# Fitting a minibinder to an S4 domain-containing protein

An exposed strand poses a double chemical problem: its backbone needs hydrogen-bond partners to replace water, while the oily and charged side chains around it need complementary neighbors. Here a 70-residue minibinder meets such a site on an RNA-binding S4 domain-containing protein from Bursaphelenchus. All structures and binding effects come from computation, not measurement.

Target: MSRSFLSNLFLPQTSKFRYYAKEVEFSVPKEITIKVPSRRLDTVLKRTSNIGTTALEKSLSRGLIRVNYEVFNKKSYNVEPGDIIELWLAPLQDNVDLAKVHNVEVVDYEIKPDNYHILVQVDKELVVQNWRREEV

Starting binder: DSPEMRRYKALMGMLNPAERENVEIFLEAMGISPEEVRNIAVLSSNDDLIQLLIYAGRRAWIVTRERLPQ

The two are predicted to dock like this:
């Protein structure tokens, strides 16, 4: 459904502060199972995005990849359930303190005779705090 | 802790006390469990205004604390 959600305004009563919230339109994460020969970080990122090997290597060296909110550069790291993997895409056009990321949450995996079946949740364009402000 | 609770604690650990309180008030008011929180981003944060972008379950919210005039 492409209709924007009606906002709900909540106003908690305090003497100093007004609190309220507005629901915003949001792309729902996609849950998929990938069938891959390994649980390596590079394998998972390549399968969940359009990134090739050369671009992945550059992203790692540039600090564009975080695992569990820390910049991460070990492409051979084997992902575990609960891992949050983020690939930095771009700052937001109107607010460089924020960034768009490709976000992959590892939910679980199953070992098969010839491969791994890894259940992931993918959000191709999640907005997060920008950790990459080096070129200010 | 479950993976979802570890995620929540990590996200909350990146916030200052006032921002954390804003999240907690929002979650309690909406009946949203901490395990449903998928991400939090700080849009604005100063003495007069806190605005957070909170992803919870399959929904997203701009959550605001606004100082009232004296």
């Amino acid at each position: 459904m492409s209709r924007s959600f009606l906002s709900n305004l909540f106003l908690p009563q305090t003497s100093k502060f007004r609190y309220y919230a507005k629901e915003v339109e949001f792309s729902v994460p996609k849950e998929i199972t990938i069938k891959v020969p390994s649980r390596r970080l590079d394998t998972v990122l390549k399968r969940t995005s359009n990134i090739g090997t050369t671009a992945l290597e550059k992203s790692l060296s540039r600090g564009l990849i975080r695992v569990n909110y820390e910049v991460f550069n070990k492409k051979s790291y084997n992902v575990e359930p609960g891992d949050i993997i983020e690939l930095w895409l771009a700052p937001l056009q109107d607010n460089v303190d924020l960034a768009k990321v490709h976000n992959v949450e590892v939910v679980d995996y199953e070992i098969k005779p010839d491969n791994y079946h890894i259940l992931v949740q993918v959000d191709k364009e999640l907005v997060v705090q920008n950790w990459r402000r080096e070129e200010v | 802790d479950s993976p979802e609770m570890r995620r929540y604690k990590a996200l909350m650990g990146m916030l200052n006390p006032a921002e954390r309180e804003n999240v907690e008030i929002f979650l309690e008011a909406m009946g949203i469990s901490p395990e449903e929180v998928r991400n939090i981003a700080v849009l604005s944060s100063n003495d007069d205004l806190i605005q957070l972008l909170i992803y919870a379950g399959r929904r997203a919210w701009i959550v605001t604390r606004e100082r009232l005039p004296q």

The binder's strand 3 pairs with the target between K16 and V24. Helix 1 lies against target Y69, helix 2 against target Y19, and strands 1 and 2 near target L126 to Q129. Each trial modifies the reference, the best design so far. Changed residues always belong to the binder.

## Trial 1: P3A + R38E + I62K

P3 in helix 1 grazes target G82, and R38 in strand 1 forms a salt bridge with target E105. I62 in strand 3 pairs with the backbone of target K22 and rests against V24.

With these changes, predicted binding falls sharply. No reliable pose emerges. Facing an acid with another acid and putting charge into a hydrophobic contact are both plausible causes.

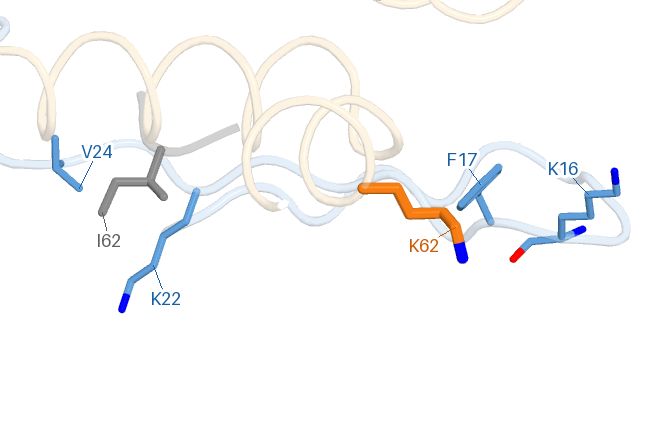
I62K overlaid on the reference pose near target K22 and V24, with the old side chain gray, the new one orange and target residues blue. Throughout, dashed lines are the polar contacts of just the one model drawn; only those that persist from model to model count as bonds in the text.

## Trial 2: N22L + A41V

N22 in helix 2 touches target Y19, and A41 in strand 1 touches target V128.

The variant is a better predicted binder and becomes the reference. L22 keeps its partner, while V41 adds target L98, although binder L43 and L53 lose contacts. Both changes bring more hydrocarbon to hydrophobic partners, which may explain the gain.

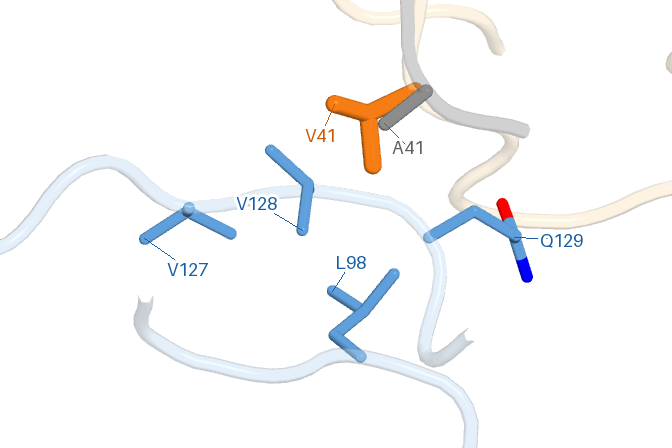
A41V beside target L98, V128 and Q129.

## Trial 3: A10R + N39H + W61F

A10 in helix 1 touches target Y69. N39 in strand 1 hydrogen-bonds to the backbone of target V127, and W61 in strand 3 lies against target K22 and E23.

Computationally, this binder compares favorably, and all three changes carry forward. R10 meets target N68, and F61 retains E23. H39 nestles among target Y69, E86, L126 and V128 and hydrogen-bonds to N103. Its flat, polar ring seems suited to this mixed pocket, though its contribution is not isolated. Binder R38 also gains a salt bridge to target D123 and a backbone hydrogen bond with Y69.

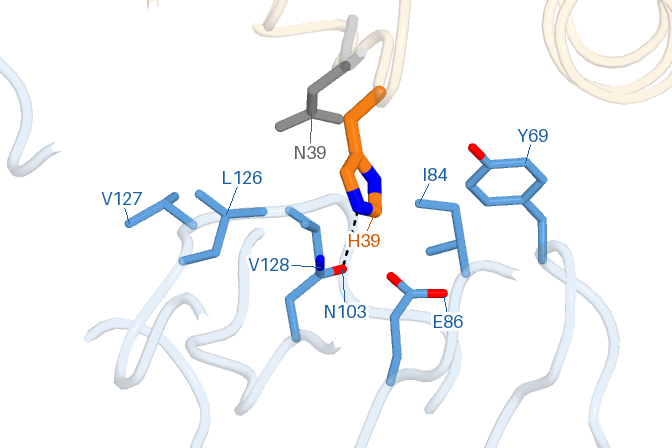
N39H among target Y69, E86, N103, L126 and V128.

## Trial 4: M30H + R38Q + L43K + F61E

M30 in helix 2 touches target L9, and L43 in strand 1 touches target L98. R38 pairs with target E105 and D123, while F61 lies against target E23.

Applying this set is expected to weaken binding greatly. The complex has no dependable pose. Likely liabilities include removing R38's charge, putting lysine beside a leucine, and setting E61 beside a target acid.

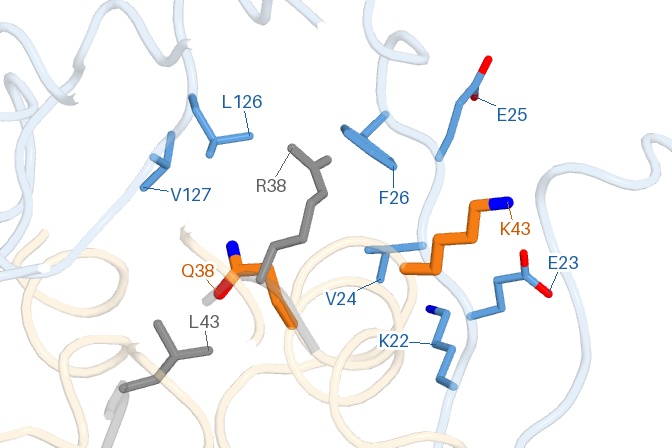
R38Q and L43K overlaid on the reference pose, with target K22 to F26, L126 and V127.

## Trial 5: H39N + R58D + F61W

H39 fills its pocket, loop residue R58 touches target V28, and F61 touches target E23.

The variant is a far worse predicted binder. N39 only brushes target L126 and V128, D58 only brushes target F26, and W61 regains target K22. The emptier pocket is a likely cost, though the other changes may contribute.

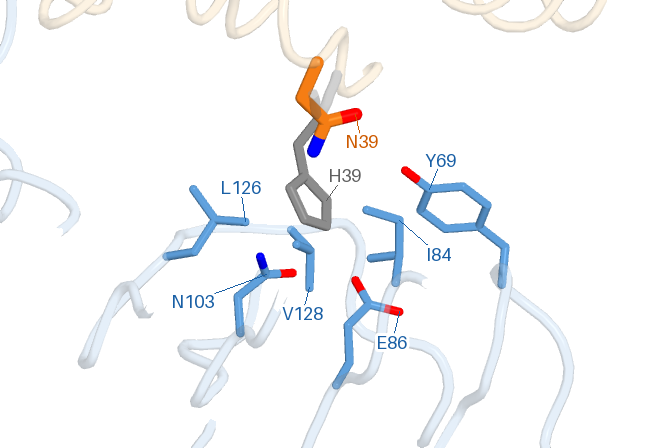
H39N near target Y69, E86, N103, L126 and V128.

## Trial 6: M14L + Y55V + A60W + E66D

M14 in helix 1 touches target Y69. Y55 in strand 2 contacts target F26 and L126 and hydrogen-bonds to V127's backbone. In strand 3, A60 pairs with target V24 and touches F26, while E66 engages target R18 and Y20.

In the model, this binder compares very unfavorably. L14 keeps its contact, W60 adds packing, and D66 keeps its polar bonds but loses packing against Y20. V55 scarcely reaches L126, suggesting that extra bulk at 60 cannot replace the tyrosine.

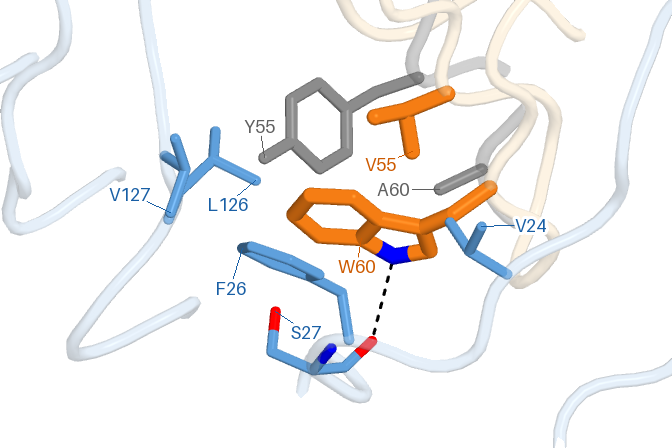
A60W and Y55V beside target V24, F26, L126 and V127.

## Trial 7: R7A + M14E + I25T

R7 in helix 1 contacts target Y69 and I84, hydrogen-bonds to G82's backbone and forms a salt bridge with E105. M14 touches target Y69, and I25 in helix 2 touches target L11 and Y19.

With these changes, predicted binding drops steeply. None of the new residues holds a lasting contact, and binder R10 and L11 also let go. Smaller or more polar side chains apparently loosen the helices' grip.

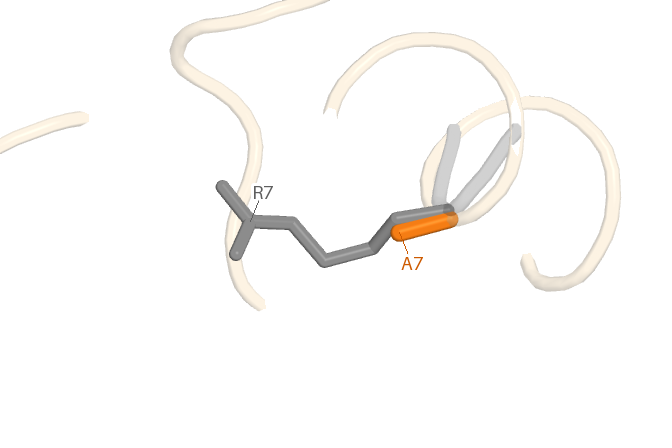
R7A with the old binder overlaid on the new pose, and no target residue near enough to draw.

## Trial 8: L11T + V41Y + R59K + R65W

L11 in helix 1 touches target Y69, and V41 touches target V128 and Q129. In strand 3, R59 forms a salt bridge with target E23, and R65 lies against target F17 and Y19.

The variant is a much poorer predicted binder. Y41 reaches target Y69 and hydrogen-bonds to E86, but binder H39 loses V128, perhaps through crowding. T11 makes only glancing contact, K59 loses the salt bridge, and W65 keeps both aromatic partners.

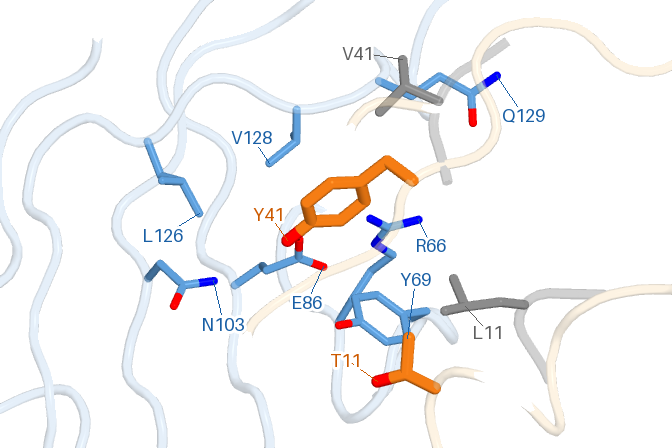
V41Y and L11T near target Y69, E86, V128 and Q129.

## Trial 9: H39R + R59K + R67Q

H39 occupies the pocket, R59 pairs with target E23, and R67 in strand 3 touches target F17.

Computationally, this binder fares far worse. R39 gains a salt bridge to target E86 but approaches the like-charged target R66, and binder R7 and R10 lose packing. Repulsion may offset the new attraction. K59 again lacks the salt bridge, while Q67 keeps its contact.

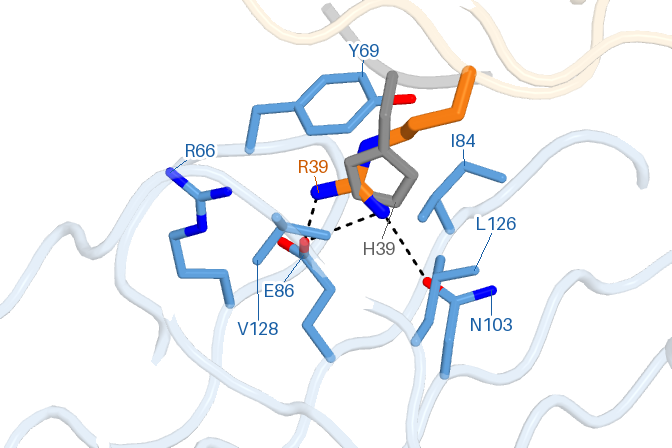
H39R among target R66, Y69, E86 and N103.

## Trial 10: H39R + R59K + A60S + R65F

H39 and R59 hold the same partners, A60 touches target F26, and R65 spans target F17 and Y19.

If these changes are applied, binding is predicted to go down. R39 again sits near target R66, and K59 forms no salt bridge. S60 trades F26 for an extra hydrogen bond to target V24's backbone, and F65 keeps both partners. The shared H39R + R59K pair is the likeliest cost.

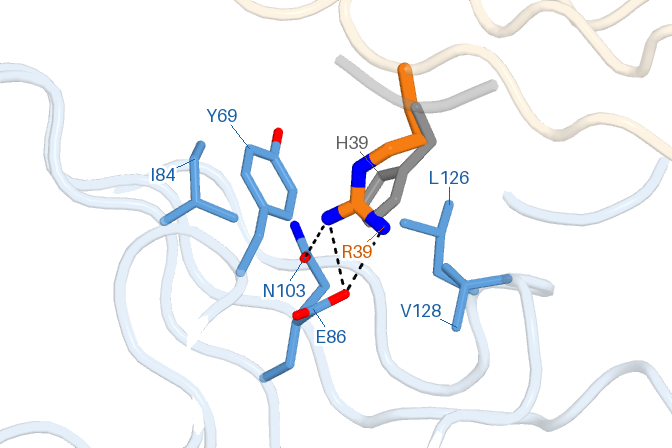
H39R beside target Y69, E86, N103 and L126.

## Trial 11: R10L + M14L + D47E + Y55K

R10 touches target N68, M14 touches target Y69, and loop residue D47 grazes target F17. Y55 bridges target F26, L126 and V127.

The variant is a worse predicted binder. L10 adds Y69, while L14 and E47 change little. K55 reaches target D123 but loses L126 and V127, and binder R38 loses D123. The lysine may simply compete for an acid that already has a partner.

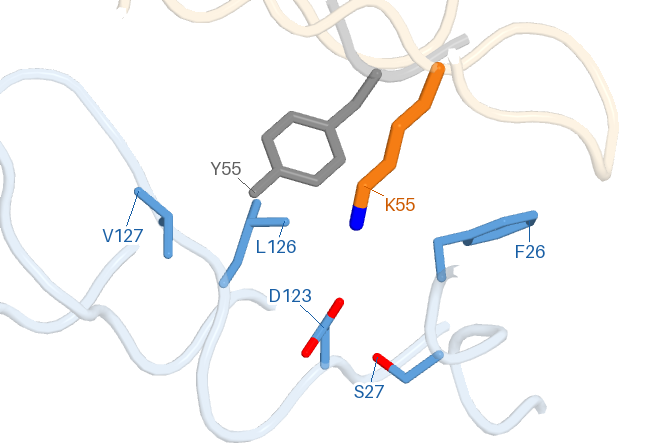
Y55K near target F26, D123, L126 and V127.

## Trial 12: R7E + A29L + Y55W

R7 pairs with target E105, A29 in helix 2 grazes target L11, and Y55 hydrogen-bonds to target V127.

In the model, this binder compares very poorly. L29 gains target F10 and P12, and E7 pairs with target R66, but binder R10, L11 and M14 lose their packing. Charge reversal may displace helix 1. W55 keeps the hydrophobic contacts without the hydrogen bond.

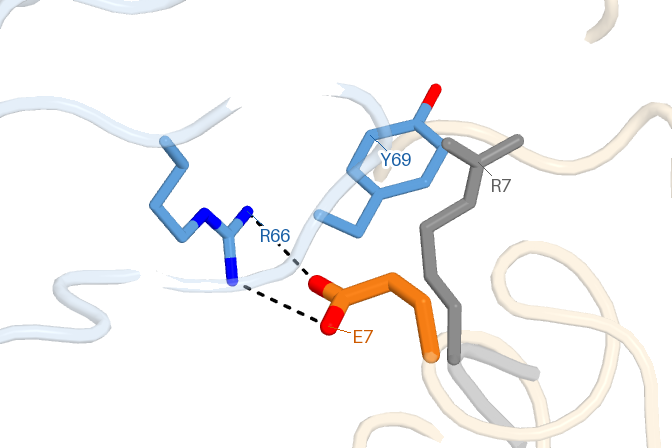
R7E beside target R66 and Y69, with the old binder overlaid on the new pose.

## Trial 13: Y55F + F61A + T64V + R65Q

Y55 bonds to target V127, F61 touches target E23, and R65 spans target F17 and Y19. T64 in strand 3 pairs with target Y20.

With this set, expected binding falls greatly. No trustworthy pose is found, so causes remain uncertain. The set removes hydroxyls at 55 and 64 and shrinks the side chains at 61 and 65.

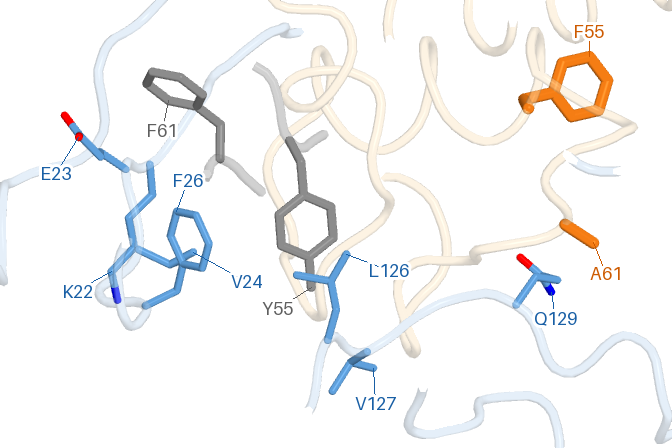
Y55F and F61A overlaid on the reference pose near target E23, F26, L126 and V127.

## Trial 14: H39N + V41A + Y55K

H39, V41 and Y55 together cover target L126 to Q129.

The variant is a far weaker predicted binder. N39 bonds to V127's backbone but leaves most of the pocket, and A41 retains only V128. K55 bonds to target S27's backbone and again takes D123 as binder R38 loses it. These polar bonds apparently cannot make up for the lost contacts.

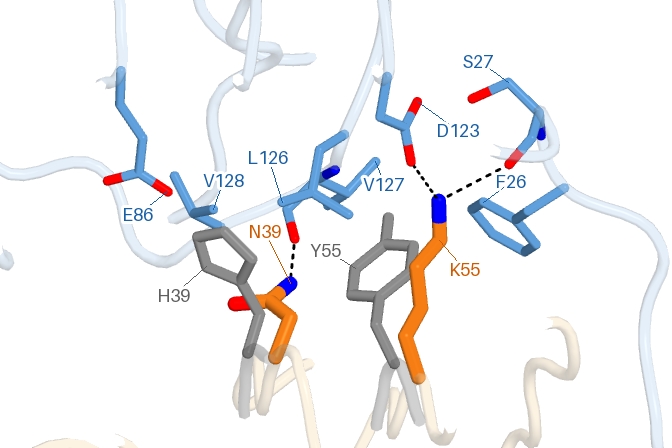
H39N and Y55K near target F26, S27, D123, L126 and V127.

## Trial 15: E4K + M14L + A29G + E36S

E4 in helix 1 grazes target G82, M14 touches target Y69, and A29 grazes target L11. Loop residue E36 has no persistent partner.

Computationally, this binder compares favorably and becomes the reference. K4, L14 and G29 only brush target E105, Y69 and F10, respectively. S36 stays free, and binder R38 loses its bridge to E105. The contacts do not explain the gain, though shedding negative charge might help near target acids.

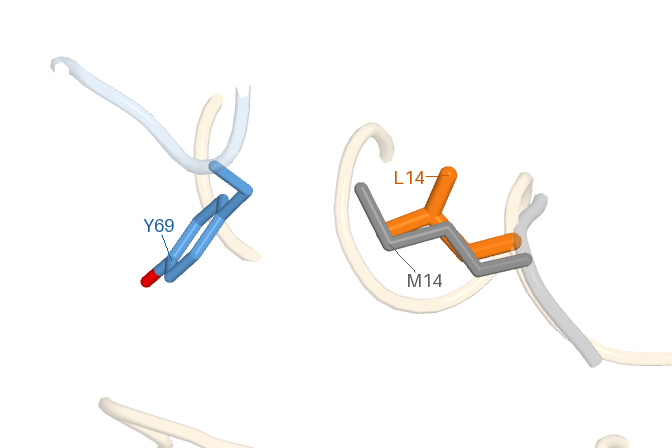
M14L beside target Y69.

## Trial 16: I62L + R65W

I62 pairs with target K22 and touches V24, while R65 spans target F17 and Y19.

Applying both changes is predicted to lower binding. L62 keeps the backbone pairing but loses V24, and W65 gains no partner. Isoleucine's branching near the backbone may suit this strand better, though tryptophan could share the cost.

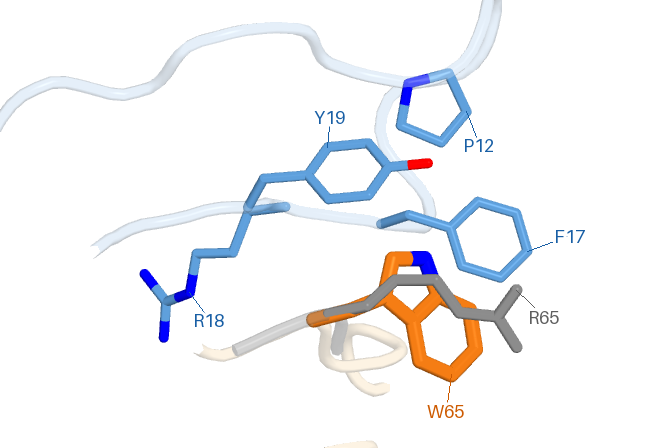
R65W beside target F17, R18 and Y19.

## Trial 17: M30K + L68I

M30 touches target L9. Loop residue L68 pairs with target K16's backbone and lies along K16 to R18.

The variant is about as good a predicted binder as the reference, which stays. I68 preserves the contacts, and K30 trades L9 for a hydrogen bond to target R3's backbone. These peripheral positions appear tolerant.

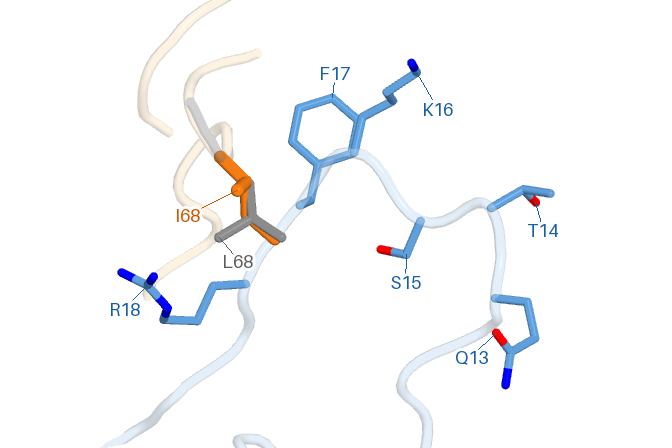
L68I beside target K16, F17 and R18.

## Trial 18: P3L + L43R + R58F + F61L

P3 grazes target P81 and G82. L43, R58 and F61 touch target L98, V28 and E23, respectively.

In the model, this binder fares much worse. L3 settles against P81, and F58 and L61 keep their partners, but R43 disengages. Binder H39 also loses target E86 and N103. Placing charge at a hydrophobic contact may unseat strand 1.

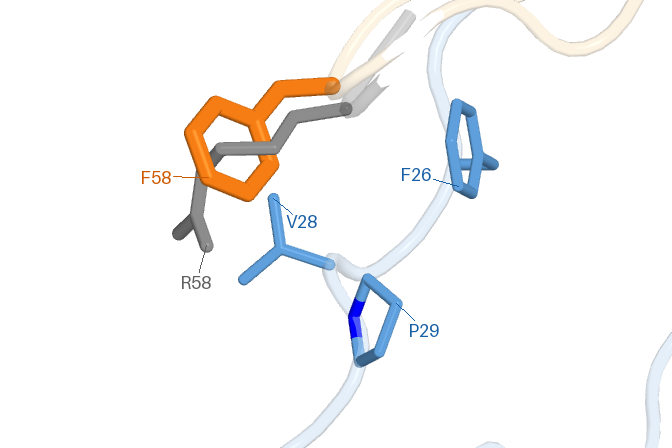
R58F near target F26, V28 and P29.

## Trial 19: A18P + G29N + R58N + T64S

A18 in helix 2 has no lasting partner, G29 grazes target F10, R58 touches target V28, and T64 pairs with target Y20.

With these changes, predicted binding stays about level, and the reference is kept. P18 remains free, N29 brushes target L11 and P12, and N58 adds target P29. S64 preserves the pairing, so the main contacts seem undisturbed.

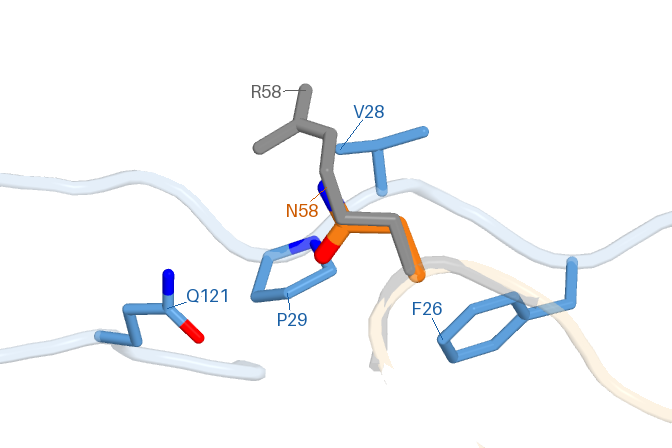
R58N near target F26, V28 and P29.

## The resulting design

The best design comes from trial 15 and carries E4K + A10R + M14L + N22L + A29G + E36S + N39H + A41V + W61F. Its predicted binding is far better than the starting binder's, with a confidently modelled interface.

Final binder: DSPKMRRYKRLMGLLNPAERELVEIFLEGMGISPESVRHIVVLSSNDDLIQLLIYAGRRAFIVTRERLPQ

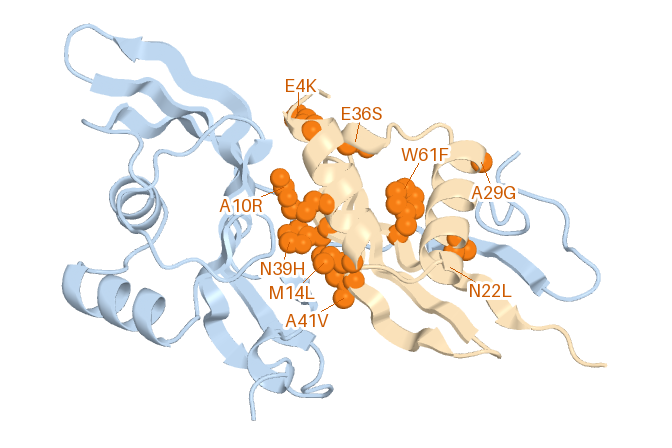
The final complex, with the target pale blue, the binder pale orange and side chains that differ from the start as orange spheres.

## What this target wants

Every trial combines changes, so individual preferences are inferences. The predictions favor backbone pairing from binder positions 60, 62, 64, 66 and 68 to target V24 through K16. Along that strand, they favor isoleucine at 62 against target V24, and R59 and E66 opposite target E23 and R18.

Beside the strand, they favor histidine at 39 for its mixed pocket, compact hydrophobic residues at 41 and 43, and tyrosine at 55, which combines packing with a hydrogen bond to target V127. Arginines at 7 and 38 complement target E105 and D123. Hydrophobic residues at binder 11, 22 and 25 cover target Y69 and Y19. Positions 18, 29, 30 and 58 appear more flexible, and 64 and 68 accept close relatives.

The predictions disfavor acids at 7 or 38, positive charge at 43 or 62, arginine at 39 near target R66, and trading the contacts of H39 or Y55 for a new salt bridge.